Designing a minibinder against the putative monooxygenase YdhR

The surface that the binder covered on YdhR, a putative monooxygenase from Pseudonocardia, comprised a helical stretch, the loop after it and part of a neighboring strand. It presented both charged and nonpolar side chains to the two helices of an 89-residue minibinder.

Target sequence: MAAMQTFVITFRLHDMTDDGYRALRDELAPAFAELPGLLATVWLADAATGTFGGVHLFTDTGAADAFAESRLFRTVVLCPHLADLRVQRFTVDETTTRRTQPGIRIVPTGAITLWPTAGTRSG

Starting binder sequence: GEDDFEDERARRRRRELGRDSEERRRQKREALRRFQDKYYDKFDRLLERFARYRKNGGSNSAEFRAYLDDLLKFRREFLEEYRKFRRQN

Computed backbone of the complex, before any changes:
Amino acid sequence: MAAMQTFVITFRLHDMTDDGYRALRDELAPAFAELPGLLATVWLADAATGTFGGVHLFTDTGAADAFAESRLFRTVVLCPHLADLRVQRFTVDETTTRRTQPGIRIVPTGAITLWPTAGTRSG
Amino acid sequence: GEDDFEDERARRRRRELGRDSEERRRQKREALRRFQDKYYDKFDRLLERFARYRKNGGSNSAEFRAYLDDLLKFRREFLEEYRKFRRQN
Repeated sequence: MAAMQTFVITFRLHDMTDDGYRALRDELAPAFAELPGLLATVWLADAATGTFGGVHLFTDTGAADAFAESRLFRTVVLCPHLADLRVQRFTVDETTTRRTQPGIRIVPTGAITLWPTAGTRSG
Repeated sequence: GEDDFEDERARRRRRELGRDSEERRRQKREALRRFQDKYYDKFDRLLERFARYRKNGGSNSAEFRAYLDDLLKFRREFLEEYRKFRRQN
């Protein structure tokens, strides 16, 4: 178990309405949240191109490997409504990443602000 | 009366159409299940290859890229067969 890992998964929609995709996200989000070793997921959208996806950050290579073997990942791969599916995996440069996380406070579904950034250090 | 006879024939036709519709829905569900089963076994074999990459250290990005290439090839084949399945069902 070594460095943090991230998956970048993108796709377009085929034969699925915007409401259908929202329902799919609502079904998938809890499953991602339960993945062992998932630290955060950033869900992506680009309405101009109809491109969607997610960036999924894992604590180490073991967690990332387990995700790639999971039934959740199989669900994504076999979903016929995802066109032009791209999957990329990266090792995280943790030092640079920490330096560029000045404690931005977002109340996101699936992501956590670990520090009280604005209230204690005033910025 | 005559209207009673027509009403009864119409009700019988609706029941017959309902049974045919249920049978068709059942047949579609069974066909989808068979299609899915065909590809679950193939996916499991791909997962076995990935497990071997992981056990061999998995430190070589080329090994993960090879797995991903195989996975995306499998996906393209699956989607082509899925389109054929939809046209037939």

Binding was never measured; every structure and outcome here was computed. Each variant was made from the best design so far, called the incumbent, and compared with it. Substitutions always refer to the binder, and target residues are identified as such.

The first variant was F64->Y + Y82->R. On the binder's second helix, F64 had packed against target R89 and Y82 against target P80. Predicted binding was impaired, and the starting design stayed. The variant could not be placed reliably on the target. Both substitutions added polarity at packing contacts, so either could have been responsible.

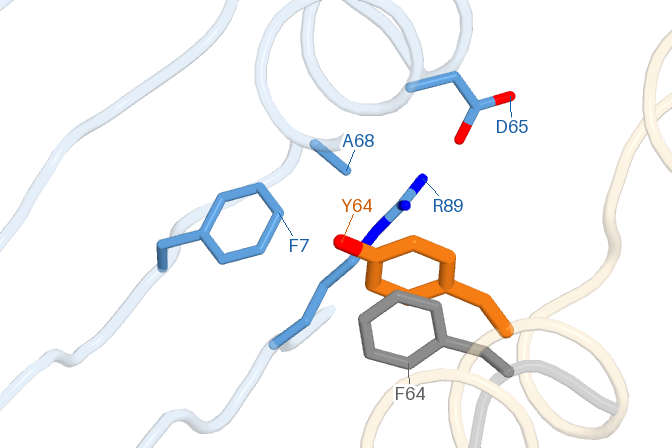
F64->Y is shown near target D65, A68 and R89, with the old side chain gray, the new one orange and target residues blue. Throughout, dashed lines are the polar contacts of just the one model drawn; the discussion ignores those that don't recur across predictions.

Next came L47->I + F64->V. L47, on the first helix, had rested on target E69, and F64 on target R89. The computed effect on binding was favorable, and this became the incumbent. I47 and V64 kept the same partners, while binder F78 gained contact with target P80. Compact branched side chains may have let the helices settle better, although neither substitution was tested alone.

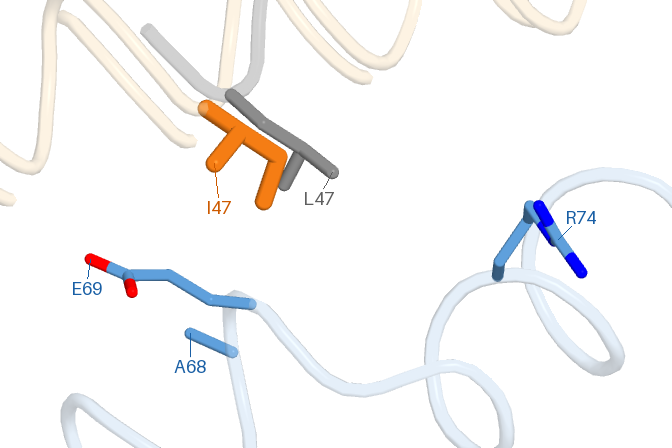
L47->I is shown with target A68, E69 and R74.

In I47->M + V64->M + L71->E, the first two positions had touched target E69 and R89, and L71 had lain against target F73 and V77. Predicted binding fell sharply, and the variant was dropped. No dependable arrangement emerged. Burying a carboxylate against nonpolar residues is costly, making binder E71 the natural suspect, but the methionines may have contributed.

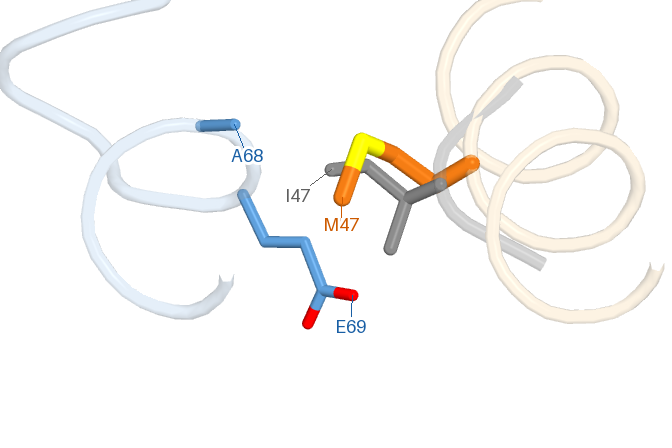
I47->M is shown near target A68 and E69, with the variant laid onto the incumbent's pose.

Y82->D changed only the tyrosine that had packed on target P80. It seemed to hurt modelled binding badly and was not kept. The binder's placement became uncertain. Aromatic rings stack well against proline, and a short, charged aspartate presumably could not supply that surface.

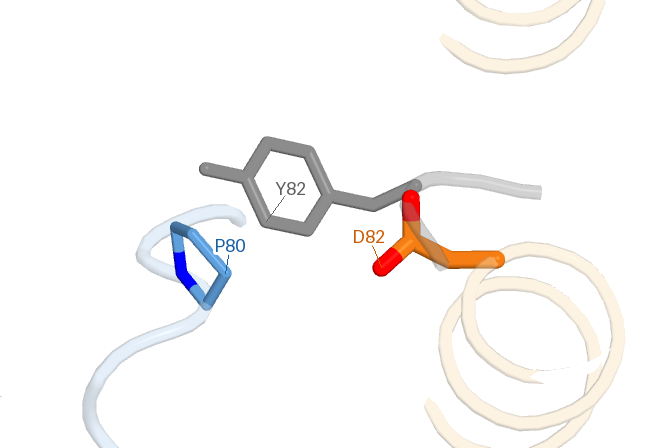
Y82->D is shown beside target P80.

Y40->F removed the hydroxyl from a first-helix residue that had touched target R74 and L78. Binding was predicted to be impaired, so Y40 stayed. F40 still met target L78 but no longer target R74, and binder F78 lost target P80. The hydroxyl may have helped the ring sit beside the arginine, though no hydrogen bond between them had been seen.

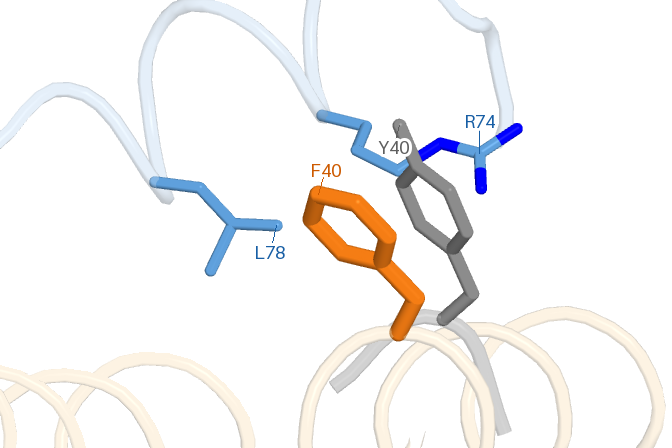
Y40->F is shown with target R74 and L78.

In R14->N + Y67->F, R14 on the first helix had no lasting target contact, while Y67 on the second had hydrogen-bonded to the backbone of target A68. The predicted effect was favorable, and both were carried forward. Neither new residue held a steady contact, and binder F78 lost its packing on target P80. The contacts did not explain the gain.

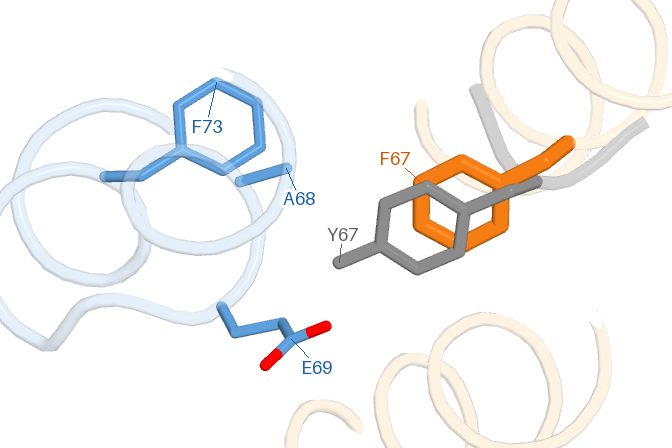
Y67->F is shown near target A68, E69 and F73.

F43->L + L79->R involved both helices. F43 had covered target F73, R74 and V77, and L79 had packed on target P80. Computed binding went down steeply, and the incumbent stood. L43 touched target R74, V77 and L78 but not F73, while R79 hydrogen-bonded to the backbone of target P80 and leaned on target A83. Binder I47 and F74 also gained contacts. These additions apparently could not make up for losing the aromatic ring, the leucine's packing, or both.

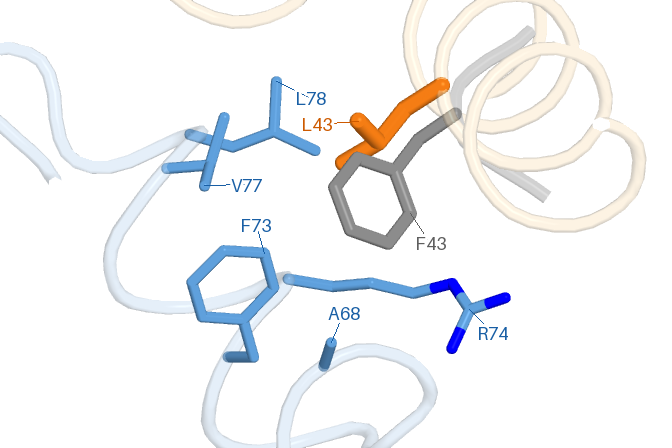
F43->L is shown with target A68, F73, R74, V77 and L78.

L71->I reshaped the side chain lying on target F73 and V77. It seemed to help predicted binding and entered the incumbent. I71 kept both partners, binder L68 picked up target V87, and binder R75 stopped packing on target V77. Since leucine and isoleucine are isomers, the gain probably came from shape, with the earlier branch fitting this nonpolar patch better.

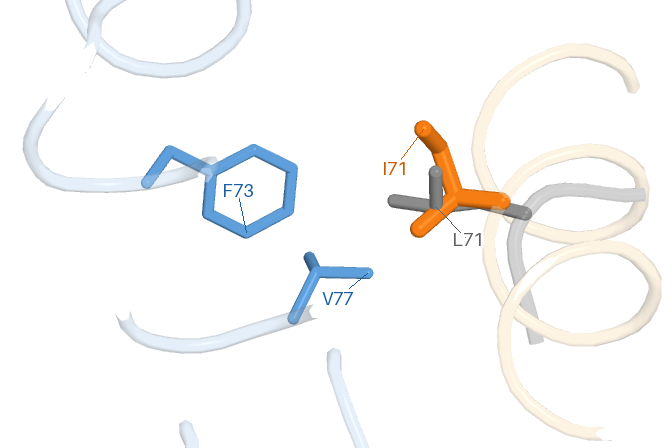
L71->I is shown with target F73 and V77.

The next variant was R54->K + F67->L + F74->L. R54, in the loop between the helices, had packed on target D65 and formed a salt bridge with target E69. F67 by then rested on target A68, and F74 on target L78. Modelled binding improved, and all three were retained. K54 formed salt bridges with both acids, L67 only grazed target A68, L74 had no persistent partner, and binder L68 gained target F73. Better charge pairing was a plausible cause, but the smaller side chains might also have relieved crowding.

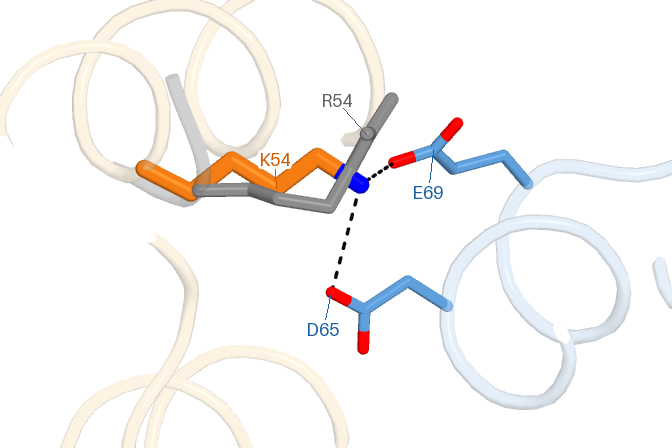
R54->K is shown with target D65 and E69.

R75->S shortened a second-helix residue that had hydrogen-bonded to the backbone of target V77, C79 and L82 and packed on target V77 and L85. The predicted effect on binding was about nil, and the incumbent kept R75. S75 held only the hydrogen bond to target V77, but binder L72 now reached target L85 and V87, and binder F78 reached target C79. Closer packing by these neighbors may have offset the lost bonds.

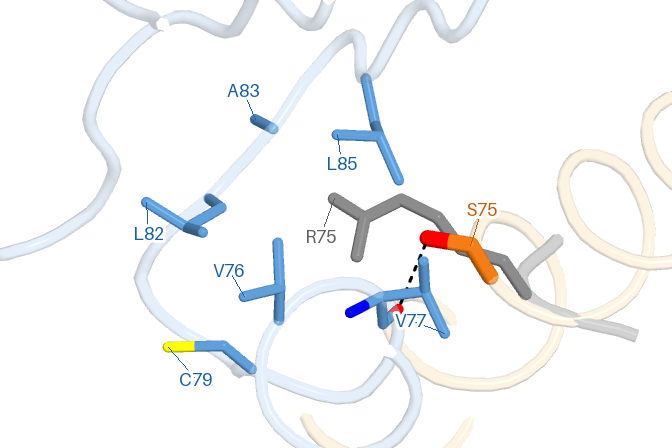
R75->S is shown near target V77, C79, L82 and L85.

R75->I + Y82->I replaced the same backbone-bonding arginine along with the tyrosine on target P80. Predicted binding dropped a long way, and neither was kept. The binder took a different pose, with I75 against target E27 and I82 against target L114. An isoleucine side chain offers neither a hydrogen bond nor a flat ring, so either change could have loosened the original pose.

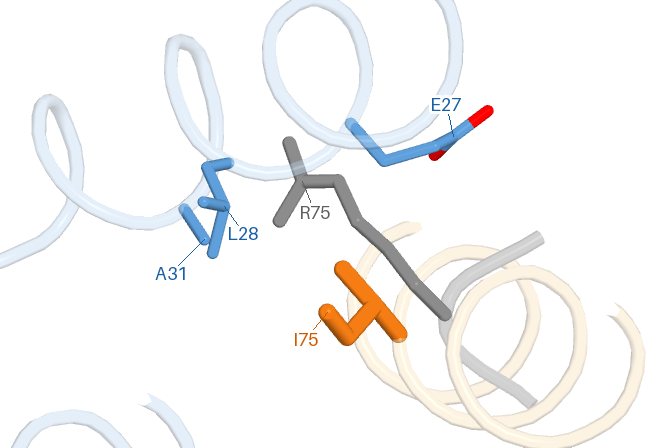
R75->I is shown near target E27, L28 and A31, with the incumbent overlaid on the variant's pose.

F43->Y added a hydroxyl to the ring covering target F73, R74 and V77. It appeared to hurt computed binding, and F43 remained. Y43 hydrogen-bonded to the backbone of target A68 and S70 and still touched target R74, but it left target F73 and V77, and binder Y39 lost target L78. Satisfying the hydroxyl probably drew the ring off the nonpolar patch. Leucine at this position had also lost target F73.

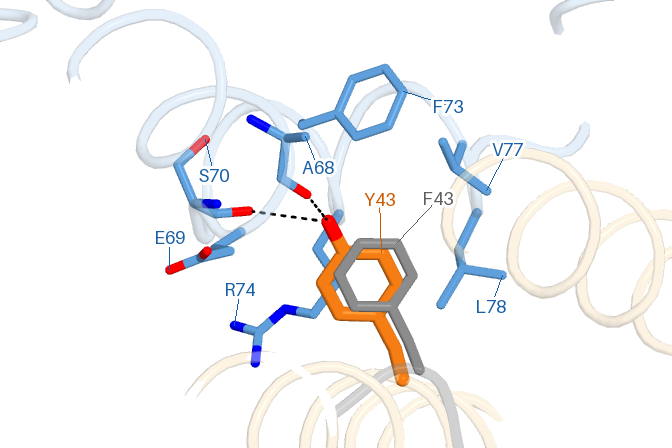
F43->Y is shown with target A68, S70, F73, R74 and V77.

In Y39->R + L79->T, Y39 on the first helix had packed on target L78, and L79 on target P80. Predicted binding was severely impaired, and the pair was discarded. No trustworthy complex was obtained. Both changes put more polar groups against nonpolar target residues, a likely cost that could not be divided between them.

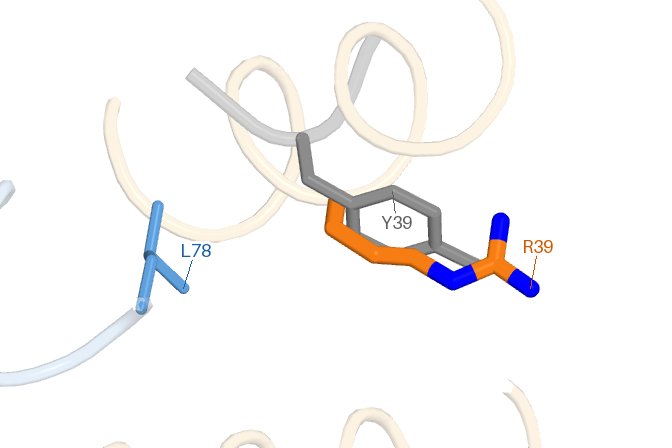
Y39->R is shown beside target L78.

R19->E + Q36->F + A51->I + R75->N changed three first-helix residues that had no regular target contact, together with the arginine bonded to the backbone of target V77, C79 and L82. The modelled effect was favorable, and this became the incumbent. E19 still had no steady partner, F36 brushed target L78 and P80, and I51 packed on target E69. N75 kept the hydrogen bond to target V77 and the packing on target L85. Binder L72 gained target L85 and binder F78 gained target C79, much as with serine at 75, while binder L68 lost target F73. Added packing may have helped, but no single substitution could be credited.

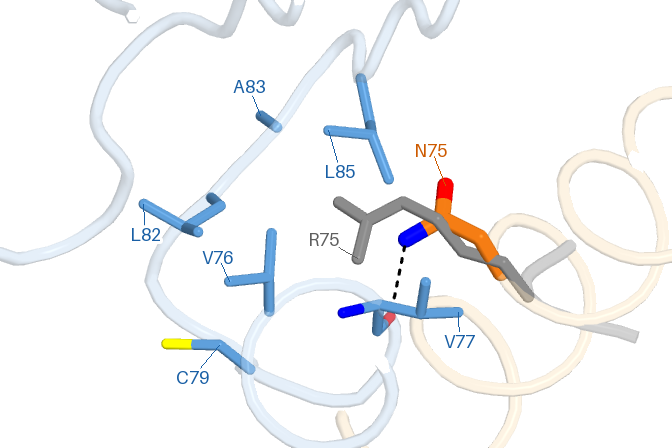
R75->N is shown near target V77, C79, L82 and L85.

K54->H + I71->W altered the lysine paired with target D65 and E69 and the isoleucine on target F73 and V77. Computed binding went down sharply, and the incumbent was unchanged. The variant found no convincing position. Histidine is mostly uncharged at neutral pH and tryptophan is much bulkier than isoleucine, so lost salt bridges, crowding or both were plausible.

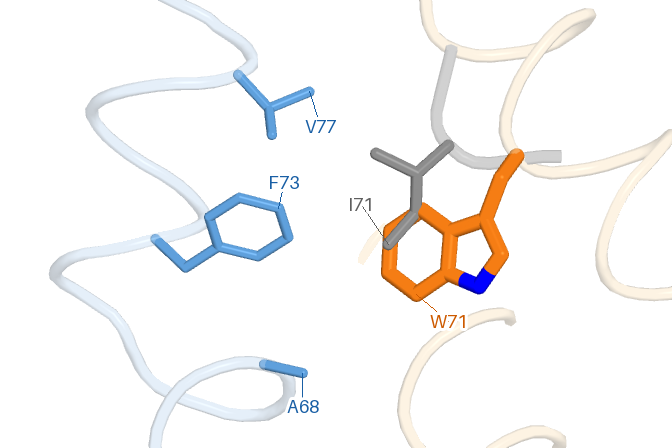
I71->W is shown near target A68, F73 and V77, with the variant laid onto the incumbent's pose.

I71->Q + L79->H changed the second-helix residues resting on target F73 and V77 and on target P80, respectively. The pair seemed to do great harm to predicted binding and was set aside. Where the binder sat was unresolved. Both sites probably preferred nonpolar side chains, in keeping with the earlier variants there, though none had tested a polar replacement alone.

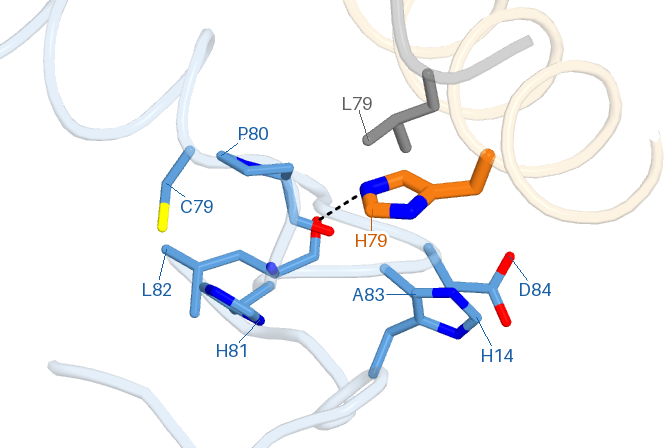
L79->H is shown near target H14, P80 and A83.

F78->Y added a hydroxyl to the binder ring that had packed on target L78, C79 and P80. Modelled binding was greatly impaired, and F78 stayed. The complex could no longer be predicted with confidence. The ring presumably sat where a hydroxyl had no room or no partner, although no reliable contacts were available to confirm this.

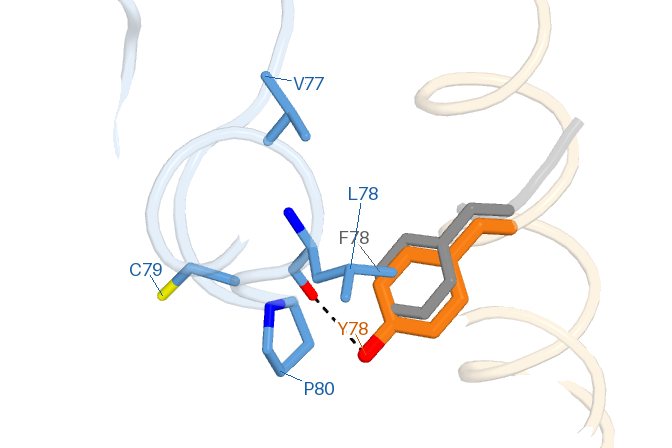
F78->Y is shown with target V77, L78, C79 and P80.

The best design overall was therefore the incumbent established by R19->E + Q36->F + A51->I + R75->N. It also carried R14->N, L47->I, R54->K, F64->V, Y67->L (by way of phenylalanine), L71->I and F74->L. Its interface was modelled with confidence, and its predicted binding was far better than that of the starting design.

Final binder sequence: GEDDFEDERARRRNRELGEDSEERRRQKREALRRFFDKYYDKFDRLIERFIRYKKNGGSNSAEVRALLDDILKLNREFLEEYRKFRRQN

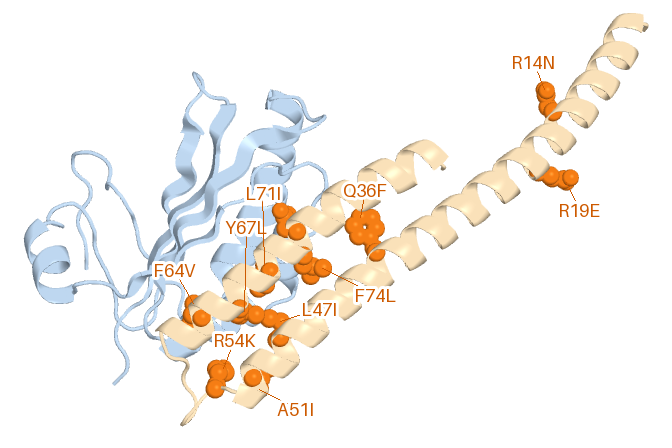
The whole final complex is shown with the target pale blue, the binder pale orange and side chains that differ from the start as orange spheres.

The predictions favored close nonpolar packing over target F73, V77, L78 and P80. On the binder, this meant phenylalanine at 43 and 78, isoleucine at 71 and tyrosine at 82. Tyrosine at 39 and leucine at 79 also looked worth keeping, although they were only changed alongside other residues. Binder V64, L68 and L72 extended the packing toward target L85, V87 and R89.

Around that patch, the favored design met target D65 and E69 with a lysine at 54, supported by a hydrogen bond from S59 and packing from I47, F50 and I51. It met target R74 with binder Y40 and a salt bridge from D44. Position 75 accepted arginine, serine or asparagine, each able to hydrogen-bond to the backbone of target V77. The predictions argued against adding a hydroxyl at binder 43 or 78, removing the one at 40, or giving up the ring at 82. Less certainly, they disfavored polar or bulky residues at 71 and polar replacements at 39 and 79.